Refining a minibinder against an Acetobacter senegalensis acyl-CoA N-acyltransferase

The starting design is an 84-residue minibinder that lays its strand alongside a strand of the target, an acyl-CoA N-acyltransferase from Acetobacter senegalensis.

Target sequence: MQNTRIVGFMALDKKQNWLRQLFVDPSCQRAGIGRRLLDDAKQEMPQGFWLRTTANNLNARQFYEKAGLRFDGLSLYERYQREIAIFRWP

Starting binder: QELNFLSFFPDAPPPDYTEKDKKNKSKFSVRLIPKDKNGKLAKVKTTISEAAFNKAVKAAAKKKASKKAFFKAIRSYLKSLLKQ

Folding the sequences together gives this model.
Amino acid sequence: MQNTRIVGFMALDKKQNWLRQLFVDPSCQRAGIGRRLLDDAKQEMPQGFWLRTTANNLNARQFYEKAGLRFDGLSLYERYQREIAIFRWP
Amino acid sequence: QELNFLSFFPDAPPPDYTEKDKKNKSKFSVRLIPKDKNGKLAKVKTTISEAAFNKAVKAAAKKKASKKAFFKAIRSYLKSLLKQ
């Protein structure tokens, strides 16, 4: 894989049914990479999983809702004073 | 910008590295999406220790003032995983 650029990644904590990280390079957002990765998460954790994103990350929230995750509430991440949106699949 | 949880603004370091995480010695299932010079996409499956991943994310977040700079830093780390 010479001369390659990482344009997406995902990290799963399968012990906790937790999609820990999902990132897509902004220059490649229309290539369906986020949905491909999220479909992998559904296959690896078929009984369900959860994730967090900042509440003001409206693009991520819309993406997750369109991909079939349900909004499961807000939380305050007190260490950094950030409001966090929780999503779950299914 | 589609960062899941770790919003990488400089004042928002990675939240989750704890002493409990060190003891758990958890491993993450990781997917990487490399793009070659011709625009062709691939998918690489690997694993990484939770401690190593959290350390790399924390270090990248601490150094960077923008989402672009953060992703460039973490991308270098992720590329090193392809050589394993």

Binder residues S29, R31, I33 and K35 form backbone hydrogen bonds along the target from R5 to L12, while two helices and a long N-terminal loop add contacts nearby. All structures and binding effects here are computed, not measured in a laboratory. Each candidate mutates the baseline, the best design so far. Residues belong to the binder unless marked as the target's.

The first candidate combines F28R and L78T. Strand residue F28 rests against target L12, D13 and R20, and helical L78 against target I6 and F9. Carrying both mutations, the binder is predicted to bind far worse than the baseline. No reliable pose emerges, though replacing two hydrophobic contacts with polar groups is a plausible cause.

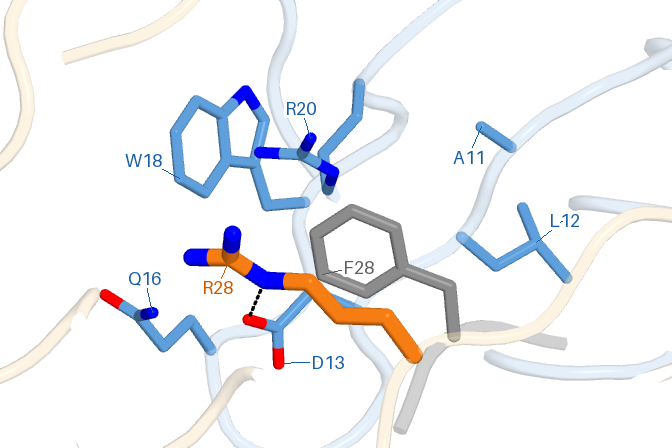
F28R near target L12, D13 and R20, with the old side chain gray, the new one orange and target residues blue. Only one of the repeated predictions is pictured each time, with dashes for its possible hydrogen bonds; a bond that most other predictions lack is treated as absent in the text.

Next come F9H, P34A and K35R. Loop residue F9 touches target R82, P34 grazes the target strand, and K35 lies against target V7 and C28. This variant is modelled as the weaker binder. H9 meets target Y80, and R35 keeps its backbone pairing but loses its packing, suggesting that charge alone cannot stand in for lysine's fit.

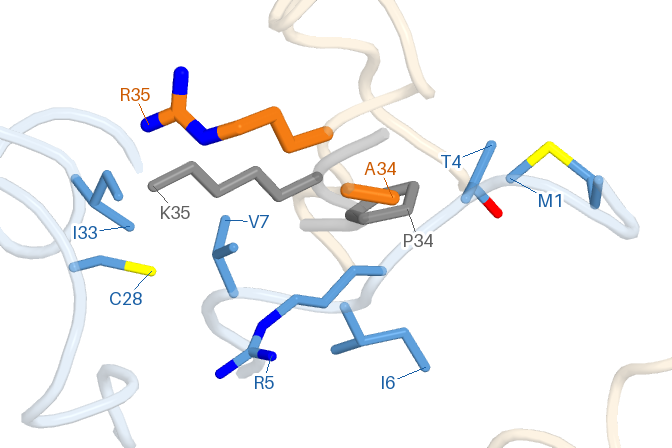
K35R and P34A near target R5, I6, V7 and C28.

P14Q changes a loop residue with no steady contact, and K35L replaces the lysine beside positively charged target R5. The pair is expected to leave the binder far less able to bind. Removing a like charge might seem helpful, but without a reliable pose the contacts offer no explanation.

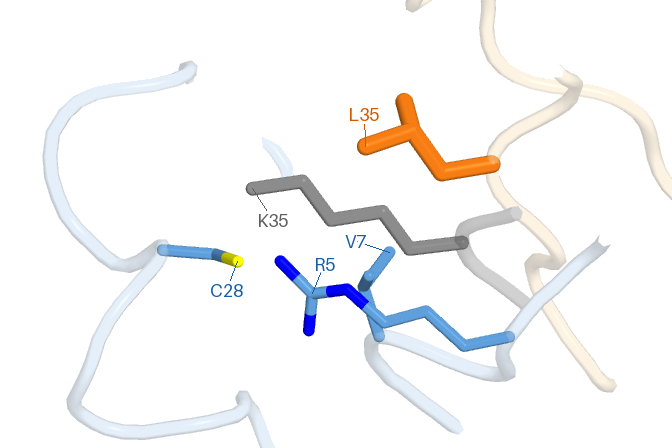
K35L near target R5, V7 and C28.

F28Y and L78F revisit the contacts with target L12 and I6, joined by K37F at a loop residue that brushes target N3. The candidate shows reduced binding in the prediction. Y28 loses target L12, F78 loses target I6, and F37 only skims target R36. The larger side chains may fit these surfaces poorly.

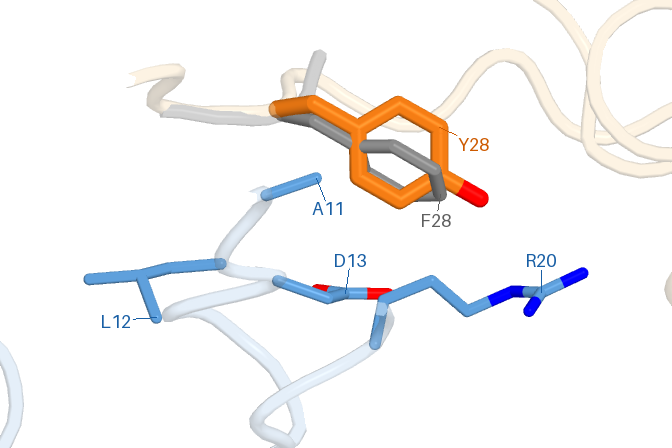
F28Y near target L12, D13 and R20.

Q1V alters the terminus touching target P26, and F71D replaces a helical ring lying on target F23. With both made, the binder is predicted to bind about equally well, and the baseline stays. The V1 backbone hydrogen-bonds to target Q29, while D71 has no lasting partner, so the ring appears dispensable.

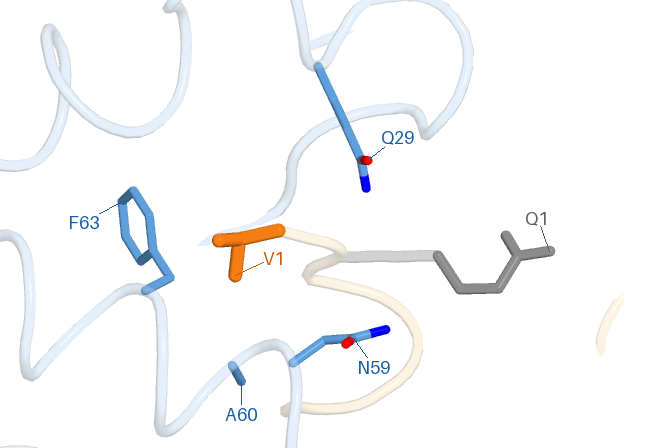
Q1V near target Q29 and F63, with the old binder laid onto the new pose.

L3V shortens a loop residue touching target F23 and N57, and K35S shortens the lysine on target V7 and C28. Carrying these, the binder is computed to bind far worse. V3 shifts to target Q29, S35 misses target C28, and V30, R31 and I33 each lose some packing. The strand probably sits less snugly.

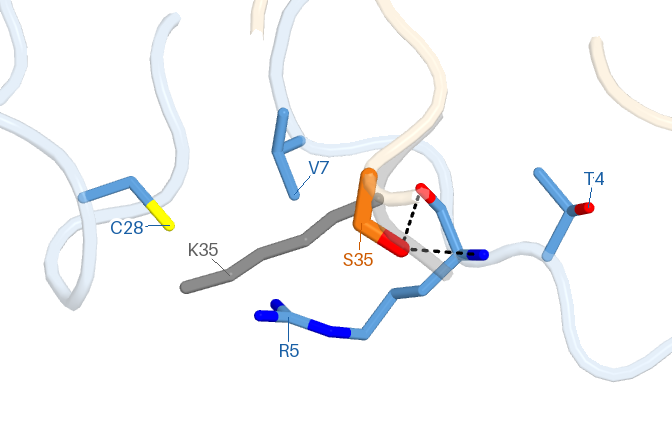
K35S near target R5, V7 and C28.

F28L replaces the ring against target L12, D13 and R20, while K79E reverses the charge of a helical residue bonded to the backbone of target T4. This variant is the stronger binder in the model and becomes the baseline. L28 retains target D13 and R20, and E79 both packs against target I6 and hydrogen-bonds to its backbone. Leucine may fit more easily, and an acid may suit the neighborhood of target R5, but their effects are not separated.

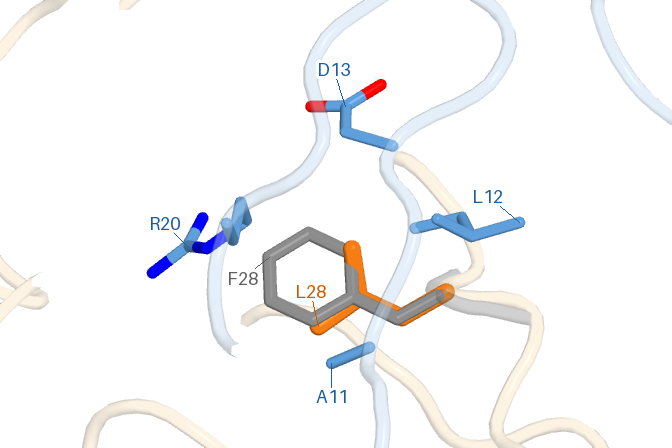
F28L near target L12, D13 and R20.

D36S changes a loop residue grazing target T4. R75H replaces a helical arginine that forms a salt bridge with target D25 and bonds to the backbone of target I6. The candidate shows sharply reduced predicted binding. S36 makes no steady contact and H75 hardly reaches target I6, so histidine seems to give up arginine's interactions without replacing them.

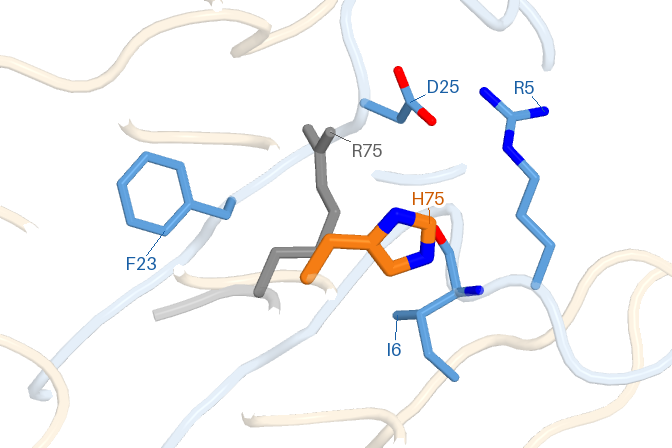
R75H near target R5, I6, F23 and D25.

L6N and A12V alter the long loop, where L6 meets target L22 and Y64, and A12 meets target Y77. If both are made, binding is expected to stay about the same, and neither is kept. N6 disengages while V12 adds target R52, perhaps offsetting the loss.

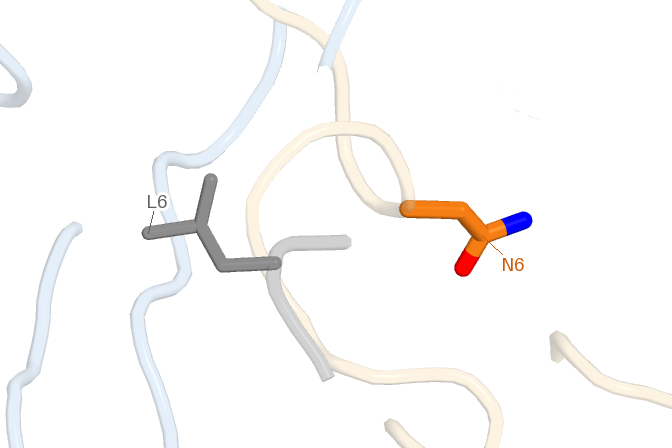
L6N, with the old binder laid onto the new pose and no target residue close enough to draw.

P14I, E50Q and F71D come together. P14 now touches target W18, helical E50 pairs with target R20 but sits near acidic target D13, and F71 covers target F23. Carrying all three, the binder is predicted to bind better, making this the baseline. I14 packs against target Y80, Q50 hydrogen-bonds to target D13 and R20, and N24 and S26 also bond to target D13. A neutral amide plausibly relieves repulsion while engaging both charges, though the other mutations may contribute.

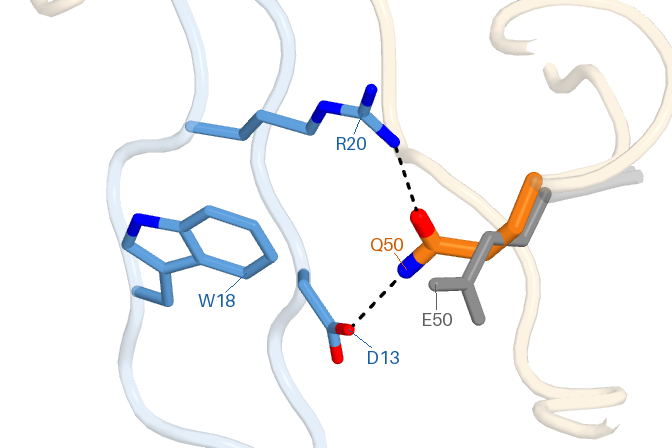
E50Q near target D13, W18 and R20.

I33N replaces a strand residue nestled against target V7, G8, I33 and L37, and R75K changes the partner of target D25. The variant is modelled as a much weaker binder. K75 preserves the salt bridge and N33 the backbone pairing, but N33 packs only against target G8. A polar side chain probably suits this hydrophobic patch badly.

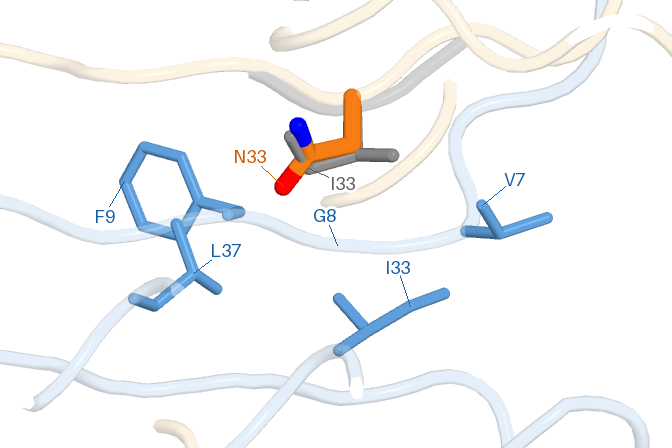
I33N near target V7, G8, I33 and L37.

N24S changes a loop residue bonded to target D13, and L32A trims a strand residue lying on target I6 and F9. They are predicted to leave the binder much less able to bind. S24 loses the hydrogen bond and A32 no longer reaches target F9. Either loss could matter.

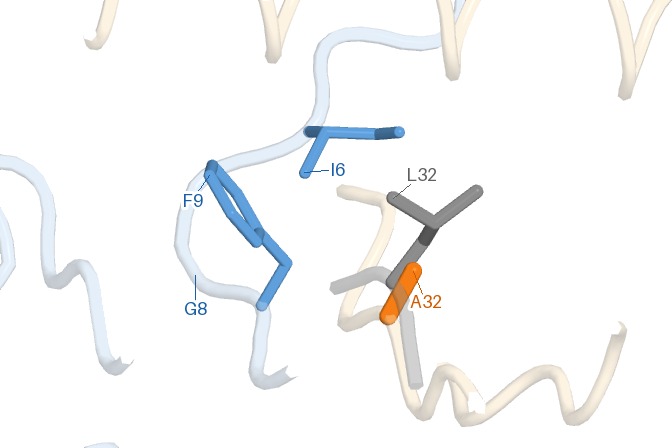
L32A near target I6, G8 and F9.

I33S and L41A shrink two side chains that both touch target I33. The candidate shows greatly reduced computed binding. A41 keeps its contact, but S33, like asparagine before it, holds the backbone bonds and loses packing with target V7, I33 and L37. Strand pairing alone appears insufficient here.

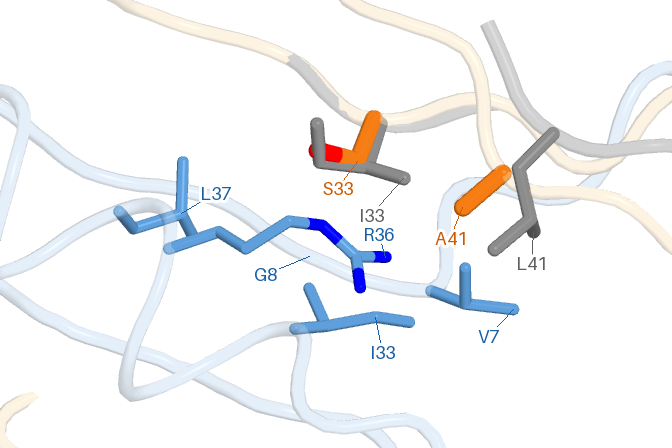
I33S and L41A near target V7, I33 and L37.

L6I reshapes a leucine now against target L22, A60 and F63, and P34G replaces a proline skimming target R5 and I6. With both made, the binder is expected to bind worse. The new isoleucine moves to target F23 and loses the backbone bond to target L22. Its branching may disturb the loop, or glycine may loosen the strand.

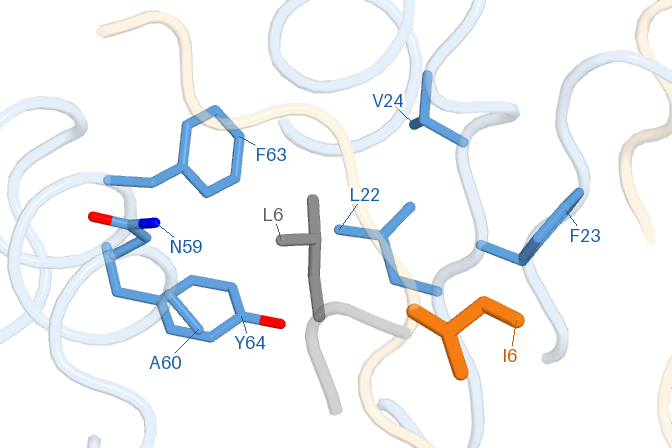
L6I near target L22, F23, A60 and F63.

L6G removes that same leucine side chain, alongside S7N and N54A. S7 touches target Q21 and L22, and N54 bonds to target R20. Carrying these, the binder is predicted to bind much like the baseline, which stays. G6 and N7 preserve backbone pairing with target L22, and N7 adds bonds to the backbone of target L19 and R20. These may compensate for the lost leucine packing and the disengaged A54.

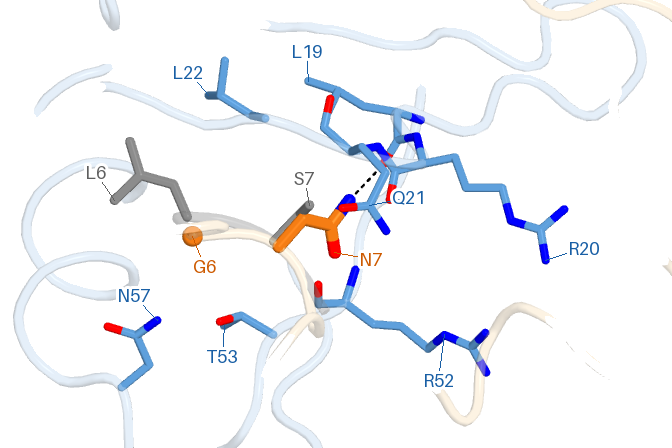
S7N and L6G near target L19, R20, Q21 and L22.

F5L and D36E alter loosely engaged loop residues, with F5 brushing target L22, F23 and N57, and D36 brushing target N3 and T4. This variant is the weaker binder in the model. L5 meets target N59, E36 has no steady partner, and N24 loses target D13. These small changes do not clearly explain the result.

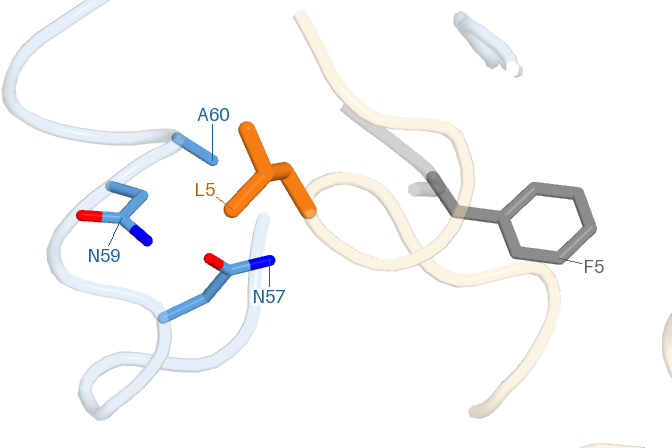
F5L near target N57, N59 and A60, with the old binder laid onto the new pose.

D11N neutralizes a loop residue grazing target N56 and R82. R75L replaces the arginine that pairs with target D25 but lies close to target R5. The pair is predicted to leave the binder better able to bind, and both are kept. N11 remains peripheral, while L75 packs against target I6 and F23. Unlike histidine, leucine may repay the lost salt bridge with hydrophobic contact while also removing a like charge, although D11N could contribute.

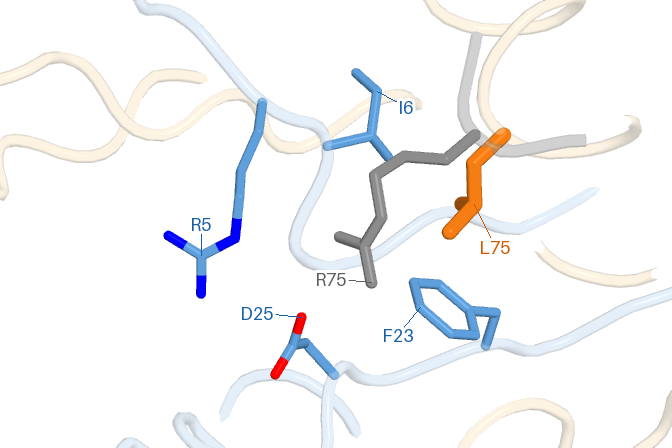
R75L near target R5, I6, F23 and D25.

The best design carries D11N, P14I, F28L, E50Q, F71D, R75L and K79E, and is predicted to bind far better than the start.

Final binder: QELNFLSFFPNAPIPDYTEKDKKNKSKLSVRLIPKDKNGKLAKVKTTISQAAFNKAVKAAAKKKASKKAFDKAILSYLESLLKQ

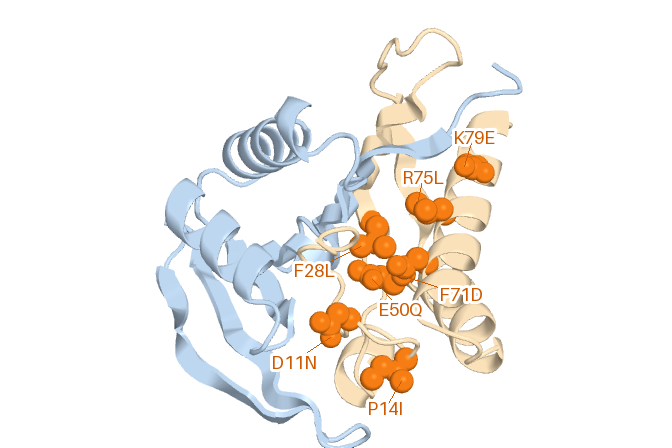
The final complex, with the target pale blue, the binder pale orange and side chains that differ from the start as orange spheres.

Against this target, the predictions favor a paired strand supported by hydrophobic side chains, with leucine at 28 and 32 and isoleucine at 33, followed by proline at 34 and lysine at 35. On the helices, they favor leucines at 75 and 78 over target I6, F9 and F23, glutamate at 79, and a neutral amide at 50 between target D13 and R20. The long loop is more tolerant, and in the best design it pairs its backbone with target L22 and sets I14 against target Y80.

Because the mutations come in groups, each preference is an inference. The predictions argue against polar residues at 33, trimming 32, replacing P34, K35 or D36, arginine or tyrosine at 28, threonine or phenylalanine at 78, and giving up the salt bridge at 75 without new packing in return.